Designing a nanobody against a putative signal transducing protein from Flavobacteriaceae

The starting design is a nanobody (VHH) of 116 residues, and the model cannot place it on the target with any confidence. The target is a putative signal transducing protein from Flavobacteriaceae, and the sequence used may be just one domain of it.

Target sequence: MEEYIRVYTGSGILINRLASLLKENDSRFIIKDEKESARLAGFGTTGDSVELHILNTDLEGAKNIIENFTKEIGK

Starting nanobody: QVQLQESGGGLVQAGGSLRLSCVASGRPVSTFTNVWFRQAPGKERKFVAAIEDDETEYAESVKGRFTISRDNAKNTVHLQMNSLKPEDTAVYYCHSFSGEDLGDYWGKGTQVTVSS

Co-folded model of the target and the binder:
């Protein structure tokens, strides 16, 4: 059963870095960005609420990328 | 092709300041997310600061002491480092990426050494 699994939550800037690495590896992912949905409200948001979800069947091929990324950001 | 060149590193006493510069060629820095990383000897490379459009992000260990900025006219990214500590000693790397064209570029690094 294919499904998207959350592998990182953080700022939009750091999410974009992980997304770029995954695109380079041809991994399929989606980004859930609550900040995008709340922008019209003028709401001050934390930058750490953006989530990246990878397709579960791509996870093994992207495992090293996700692990190295996590080490670089200190999480 | 994009190339990045860091400068401004050196030896400084604790409590001192340095300003790092990263000059880009090939594309405007405004089209990238620009990041500083650092790597101490025998340690893994760690995130320091990033800038994208009007947004900045800092590692907790440098908040309030370091400021990232861009000078689009000179195609340069800066890292102003104040209140330096010996634990800031590392090679500092400029990194640029763009999700649109999957560009991923690194400089060769500049050494920062903070003596106690």
């Amino acid at each position: 059963m294919e499904e998207y699994i959350r592998v990182y939550t953080g700022s939009g800037i750091l999410i974009n870095r992980l997304a770029s690495l995954l695109k380079e590896n041809d991994s399929r992912f989606i980004i859930k960005d609550e900040k995008e949905s709340a922008r019209l409200a003028g709401f001050g948001t934390t930058g750490d609420s953006v989530e990246l979800h990878i397709l579960n069947t791509d996870l093994e091929g992207a495992k090293n990328i996700i692990e190295n990324f996590t080490k670089e950001i200190g999480k | 092709q994009v190339q990045l060149q860091e400068s401004g590193g050196g030896l400084v006493q604790a409590g001192g300041s340095l300003r790092l510069s990263c000059v880009a060629s090939g594309r405007p820095v405004s089209t990238f997310t620009n990041v500083w990383f650092r790597q101490a000897p025998g340690k893994e490379r760690k995130f320091v600061a990033a800038i994208e459009d009007d947004e900045t992000e800092y590692a907790e260990s440098v908040k309030g002491r370091f400021t990232i900025s861009r000078d689009n006219a000179k195609n340069t990214v800066h890292l102003q480092m104040n209140s330096l500590k010996p634990e800031d000693t590392a090679v500092y790397y400029c990194h640029s990426f763009s999700g649109e064209d999957l560009g991923d570029y690194w400089g060769k690094g500049t050494q920062v050494t903070v003596s106690s």

All structures and binding effects here are model predictions, and experiments might show something else. Residues are numbered sequentially along each chain, not by an antibody numbering scheme. Each candidate is made from the best design so far, called the parent, and is compared with it. Edits are always to the nanobody.

1. The edit T56->W, in CDR2, is computed to be about neutral. A small polar side chain gives way to a large indole ring, which offers much more surface for burial. The nanobody has no reliable placement with either residue, so no contact can be assigned to the ring. The starting design remains the parent.

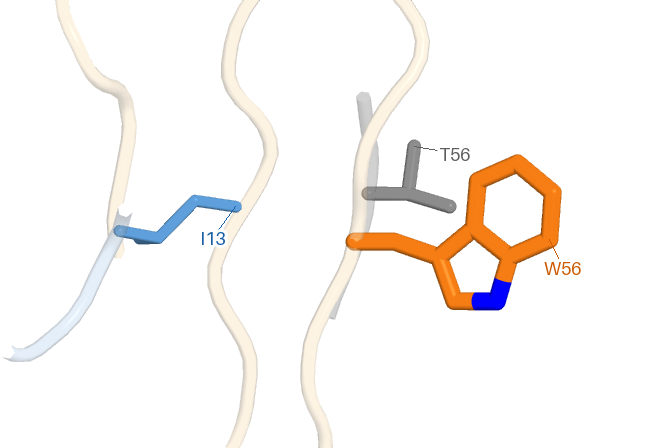
T56->W near target I13, shown as in all the close-ups with the old side chain gray, the new one orange and target residues blue. Here and below, any dashes link polar atoms that lie close in one sampled model; a bond that most other predictions lack is treated as absent in the text.

2. With T56->L, the predicted effect is again negligible, and the parent stays. Leucine removes the threonine hydroxyl and adds a flexible hydrocarbon branch, but the complex is still unresolved. Extra hydrophobic surface at this position, whether aromatic or aliphatic, seems insufficient to anchor the nanobody.

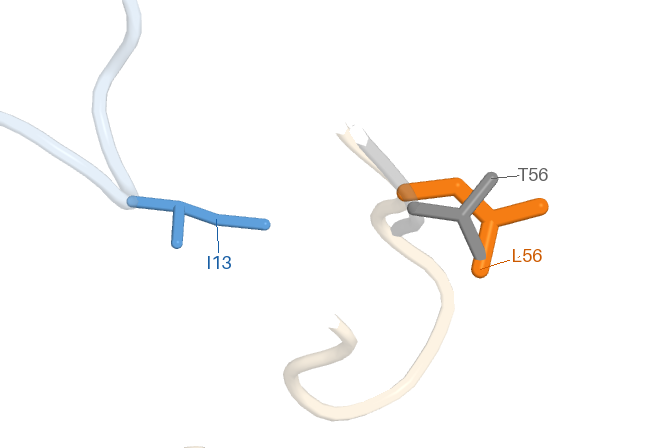
T56->L, with target I13 drawn.

3. A50->Y, also in CDR2, ranks worse than the parent and is dropped. Exchanging a methyl group for a phenol ring demands a good deal of room. Crowding is a possible cause, but with neither design placed reliably, there are no contacts to confirm it.

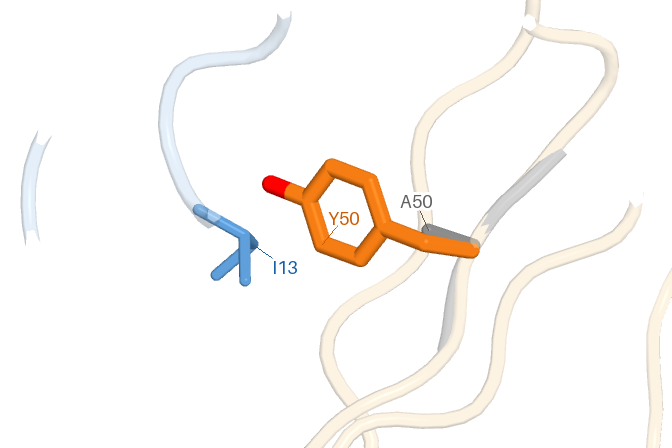
A50->Y near target I13, with the old binder laid onto the new pose.

4. This candidate combines T33->M in CDR1 with L102->A and D104->E in CDR3, and is predicted to impair binding. The edits replace a hydroxyl-bearing residue with a longer nonpolar one, trim a hydrophobic side chain and lengthen an acidic one. The binding mode stays uncertain, and the loss cannot be traced to any one of them.

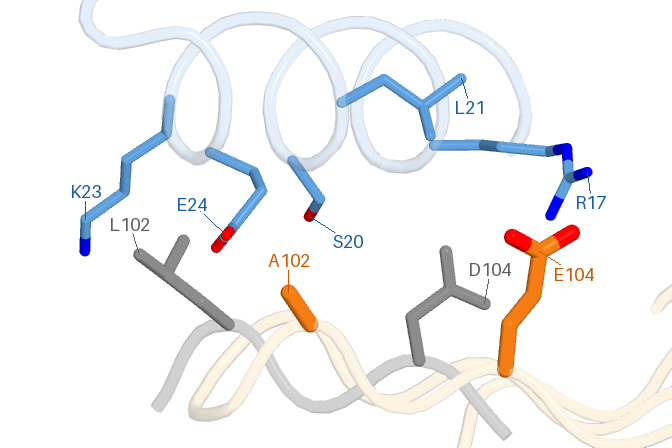
L102->A and D104->E, with target R17, S20, L21, K23 and E24.

5. For F97->Q in CDR3, the predicted effect is negative. Glutamine puts a polar amide where there was a hydrophobic ring. Since the edit is made alone, it suggests that nonpolar character is useful here, although no dependable pose shows what either side chain touches.

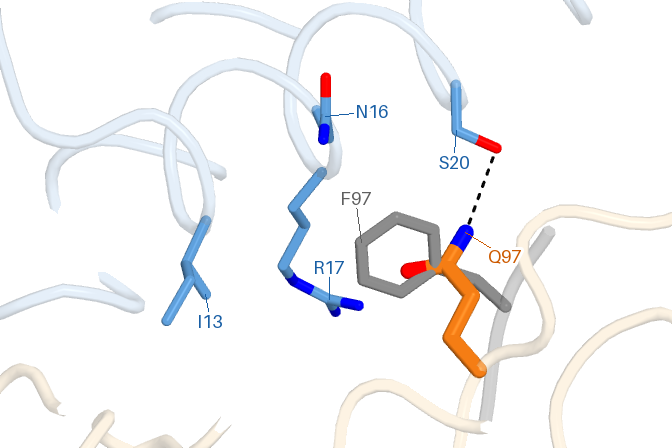
F97->Q, with target I13, N16, R17 and S20.

6. E57->P in CDR2, together with G99->D and G103->R in CDR3, is computed to be unfavorable. Proline restricts the backbone and removes a charge, while two flexible glycines become charged residues. Any of these could reshape a loop, but the placement remains too uncertain to say which matters.

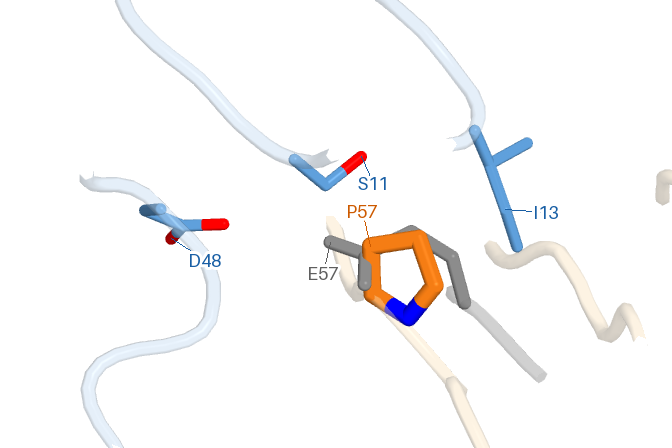
E57->P, with target S11, I13 and D48.

7. The set T33->L, A50->I and E57->D ranks worse. It adds hydrophobic bulk in CDR1 and CDR2 and shortens an acidic side chain, and again no trustworthy interface emerges. This is another unfavorable candidate with a larger residue at position 50, though the accompanying edits make that weak evidence.

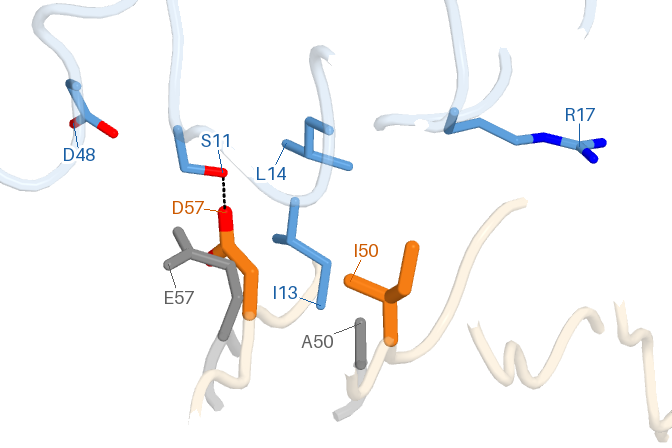
E57->D and A50->I, with target S11, I13, L14, R17 and D48.

8. T56->L, F97->P and L102->I together are predicted to impair binding, so the starting design is still the parent. T56->L was neutral alone, which points toward the CDR3 edits. Proline both removes the ring and constrains the loop, making it a plausible cause, but it is not tested separately and there is no settled pose to inspect.

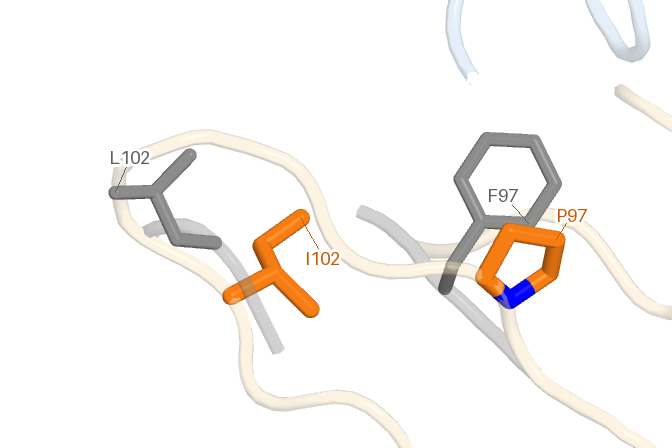
F97->P and L102->I, with the old binder laid onto the new pose and no target residue close enough to be drawn.

9. G99->F in CDR3 is predicted to improve binding greatly, and the candidate becomes the parent. The nanobody now takes up a defined position. Where glycine had no side chain to offer, F99 lies against target A19, S20, K23 and F29, and its backbone forms a hydrogen bond with target K23. The methyl group of alanine, the hydrocarbon stem of lysine and another aromatic ring all suit a phenyl group. Covering this patch probably helps settle the complex, although replacing glycine may also stiffen the loop.

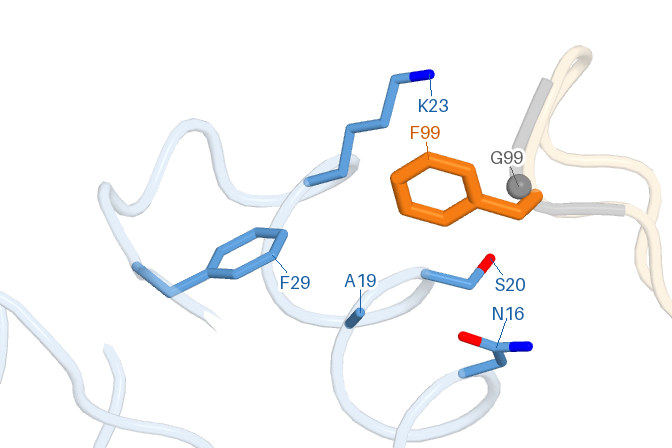
G99->F, with target N16, A19, S20, K23 and F29.

10. The combination of V35->I in CDR1, A50->G in CDR2 and D104->S in CDR3 is computed to be favorable, and all three are carried forward. V35 had no consistent contact, whereas the longer I35 just reaches target R17. Position 50 grazes target I13 both before and after. D104 sat close to target E24, acid beside acid, and the neutral S104 removes that pairing without making a lasting contact of its own. Relief of repulsion is a reasonable explanation, but no edit is isolated. The gain comes even though the backbone of F99 loses its hydrogen bond to target K23.

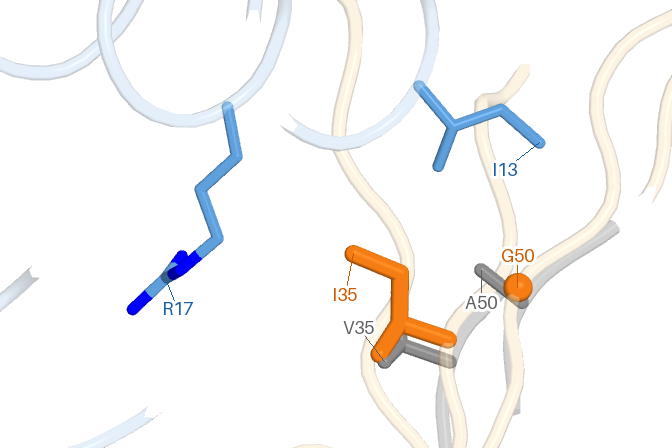
A50->G and V35->I, with target I13 and R17.

11. With F97->Y, F99->Y and L102->P, all in CDR3, the predicted effect is strongly negative. In the parent, F97 rests on target N16, R17 and S20. Y97 keeps N16 and R17 and gains hydrogen bonds to the backbone of target I13 and R17, but leaves S20. Y99 also loses target S20 while keeping A19, K23 and F29. L102 lay against target S20 and K23, and P102 only brushes K23. All three positions thus withdraw from the same spot on the helix, and the new hydrogen bonds apparently do not compensate. The parent is retained.

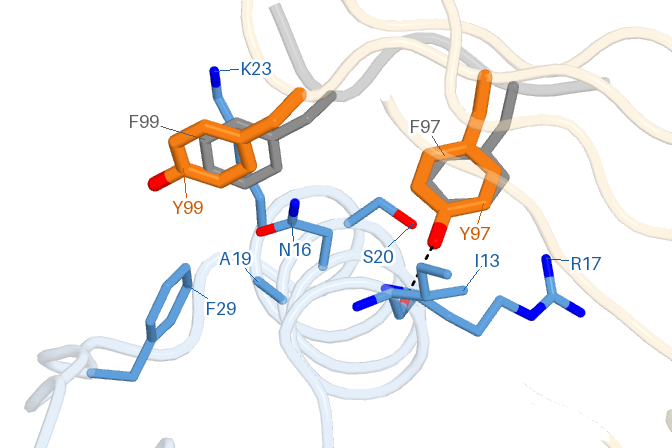
F99->Y and F97->Y, with target I13, N16, R17, A19, S20, K23 and F29.

12. T56->N and E57->R in CDR2, made with F97->L in CDR3, rank worse and are not kept. Position 56 only skims target I13 with either residue. E57 lay along target S11, I13 and L14, and R57 gives this up for a salt bridge with target D48. L97 touches target N16 and R17 but not S20. Elsewhere, the nanobody's T33 and I35 settle against target I13 and T33 hydrogen-bonds to target N16, while F99 loses its packing with target A19, S20 and K23. An exposed salt bridge may be poor payment for uncovering hydrophobic residues, but this candidate alone cannot separate the edits.

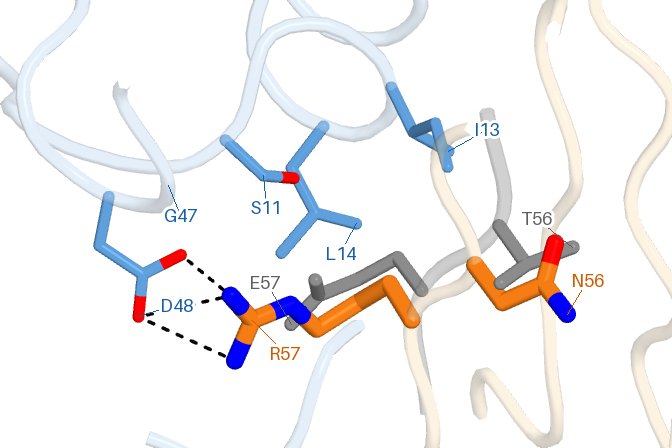
E57->R and T56->N, with target S11, I13, L14, G47 and D48.

13. G50->Y is computed to be highly unfavorable. In the parent, G50 makes only glancing contact with target I13, and with tyrosine there the model no longer finds a reliable pose. This agrees with candidate 3. The likely reading is that the target helix passes close to position 50 and leaves no room for a ring.

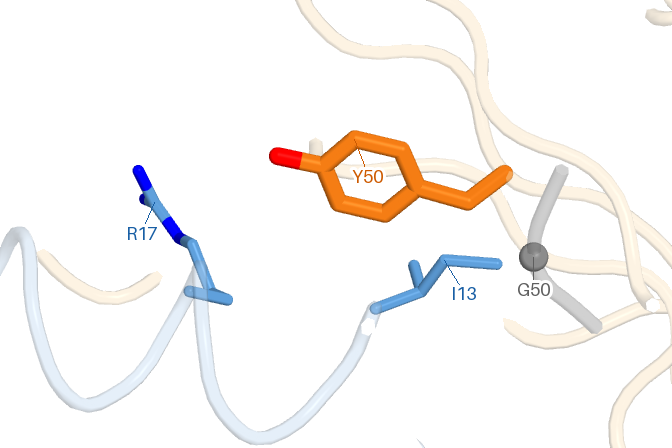
G50->Y, with target I13 and R17.

14. The CDR2 edits G50->S, T56->E and E57->M rank far worse than the parent. The defined pose is lost, and with it the light contacts of G50 and T56 with target I13 and the packing of E57 on target S11, I13 and L14. Serine adds a polar group in what may be a tight space, and the loop's negative charge moves by one position. Which change does the damage is unresolved.

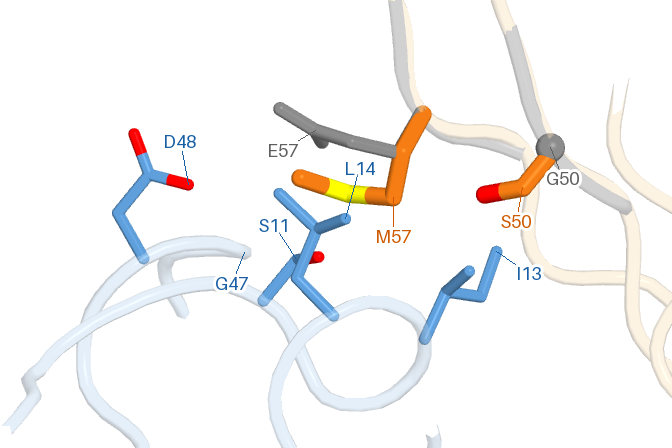
E57->M and G50->S, with the variant laid onto the earlier design's pose and target S11, I13, L14, G47 and D48 drawn.

15. F97->L on its own is predicted to improve binding, and this candidate becomes the parent. L97 covers target N16, R17 and S20, just as F97 did, so the visible differences lie elsewhere. The nanobody's T33 and I35 gain packing against target I13, and T33 forms a hydrogen bond with target N16, while F99 comes away from target A19, S20 and K23. A smaller side chain that is still hydrophobic may let CDR1 seat closer to the helix. The same shifts appeared in candidate 12, so the loss there most likely comes from one or both of its CDR2 edits.

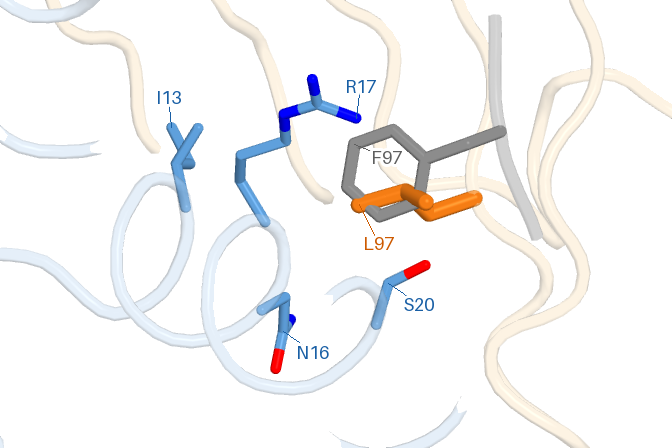
F97->L, with target I13, N16, R17 and S20.

16. L97->K is predicted to impair binding severely, and leucine stays. Lysine gives up the close fit against target N16, R17 and S20, making only slight contact with target S20 and E24. The hydrogen bond from the nanobody's T33 to target N16 disappears, as does the packing of L102 on target K23. A positive charge is probably hard to bury beside target R17, and the nearby acidic E24 does not rescue it. As with glutamine in candidate 5, a polar end group seems unsuited to this position.

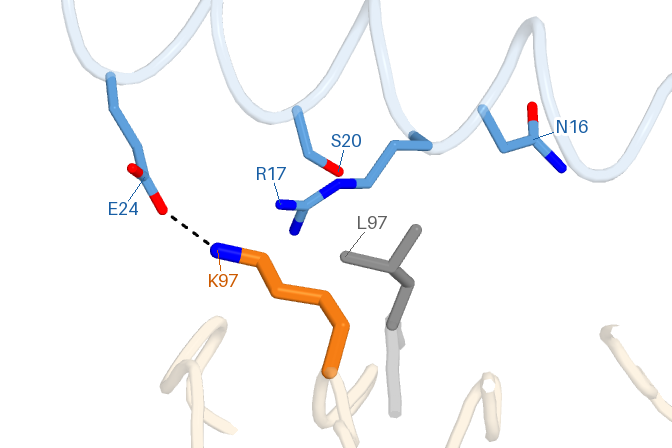
L97->K, with target N16, R17, S20 and E24.

The best design overall is candidate 15, which carries V35->I, A50->G, F97->L, G99->F and D104->S. It ranks far better than the starting design, and its predicted interface is confident.

Final nanobody: QVQLQESGGGLVQAGGSLRLSCVASGRPVSTFTNIWFRQAPGKERKFVAGIEDDETEYAESVKGRFTISRDNAKNTVHLQMNSLKPEDTAVYYCHSLSFEDLGSYWGKGTQVTVSS

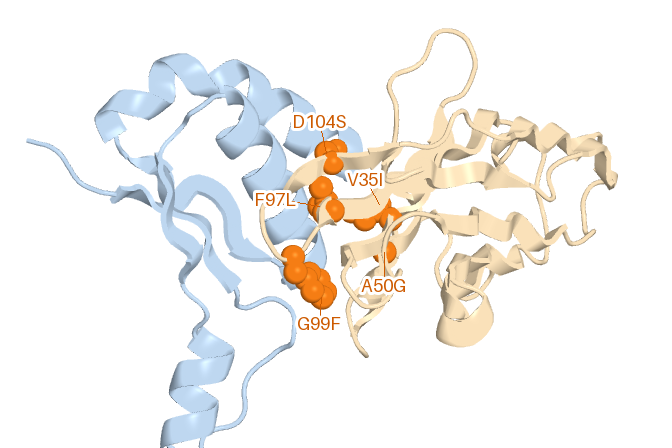
The whole final complex, with the target pale blue, the binder pale orange and the side chains that differ from the start as orange spheres.

The predictions favor a binder that closely covers the target helix running through I13, L14, N16, R17, S20 and K23. Target I13 is met by the nanobody's T33, I35, E52 and E57, and target N16 takes hydrogen bonds from T33 and E52. Target R17 is surrounded by the nanobody's F37, H95, L97 and W106, with H95 also supplying a hydrogen bond. L102 of CDR3 rests on target K23.

Around this core, the framework's F47 lies against target L14 and I73, and its backbone pairs with that of target E72. The nanobody's K46 hydrogen-bonds to the backbone of target K71, and its E55 forms a salt bridge with target K35. No candidate edits these three positions, so their importance is inferred from the modelled structure alone.

Among the edited positions, the predictions favor a medium-sized hydrophobic side chain at 97 and very little bulk at 50. Phenylalanine at 99 gives the large gain that first defines the pose, even though much of its packing is later lost. Isoleucine at 35, glycine at 50 and an uncharged residue at 104 are favored as a group. The things to avoid are a polar or charged side chain at 97, a ring at 50, and probably any edits that draw CDR3 as a whole away from target S20. Like charges remain close at nanobody R45 with target R17 and at nanobody E57 with target D48. Even so, every candidate that alters E57 ranks worse, always alongside other edits, so the predictions give no support for trading its packing for a better charge match.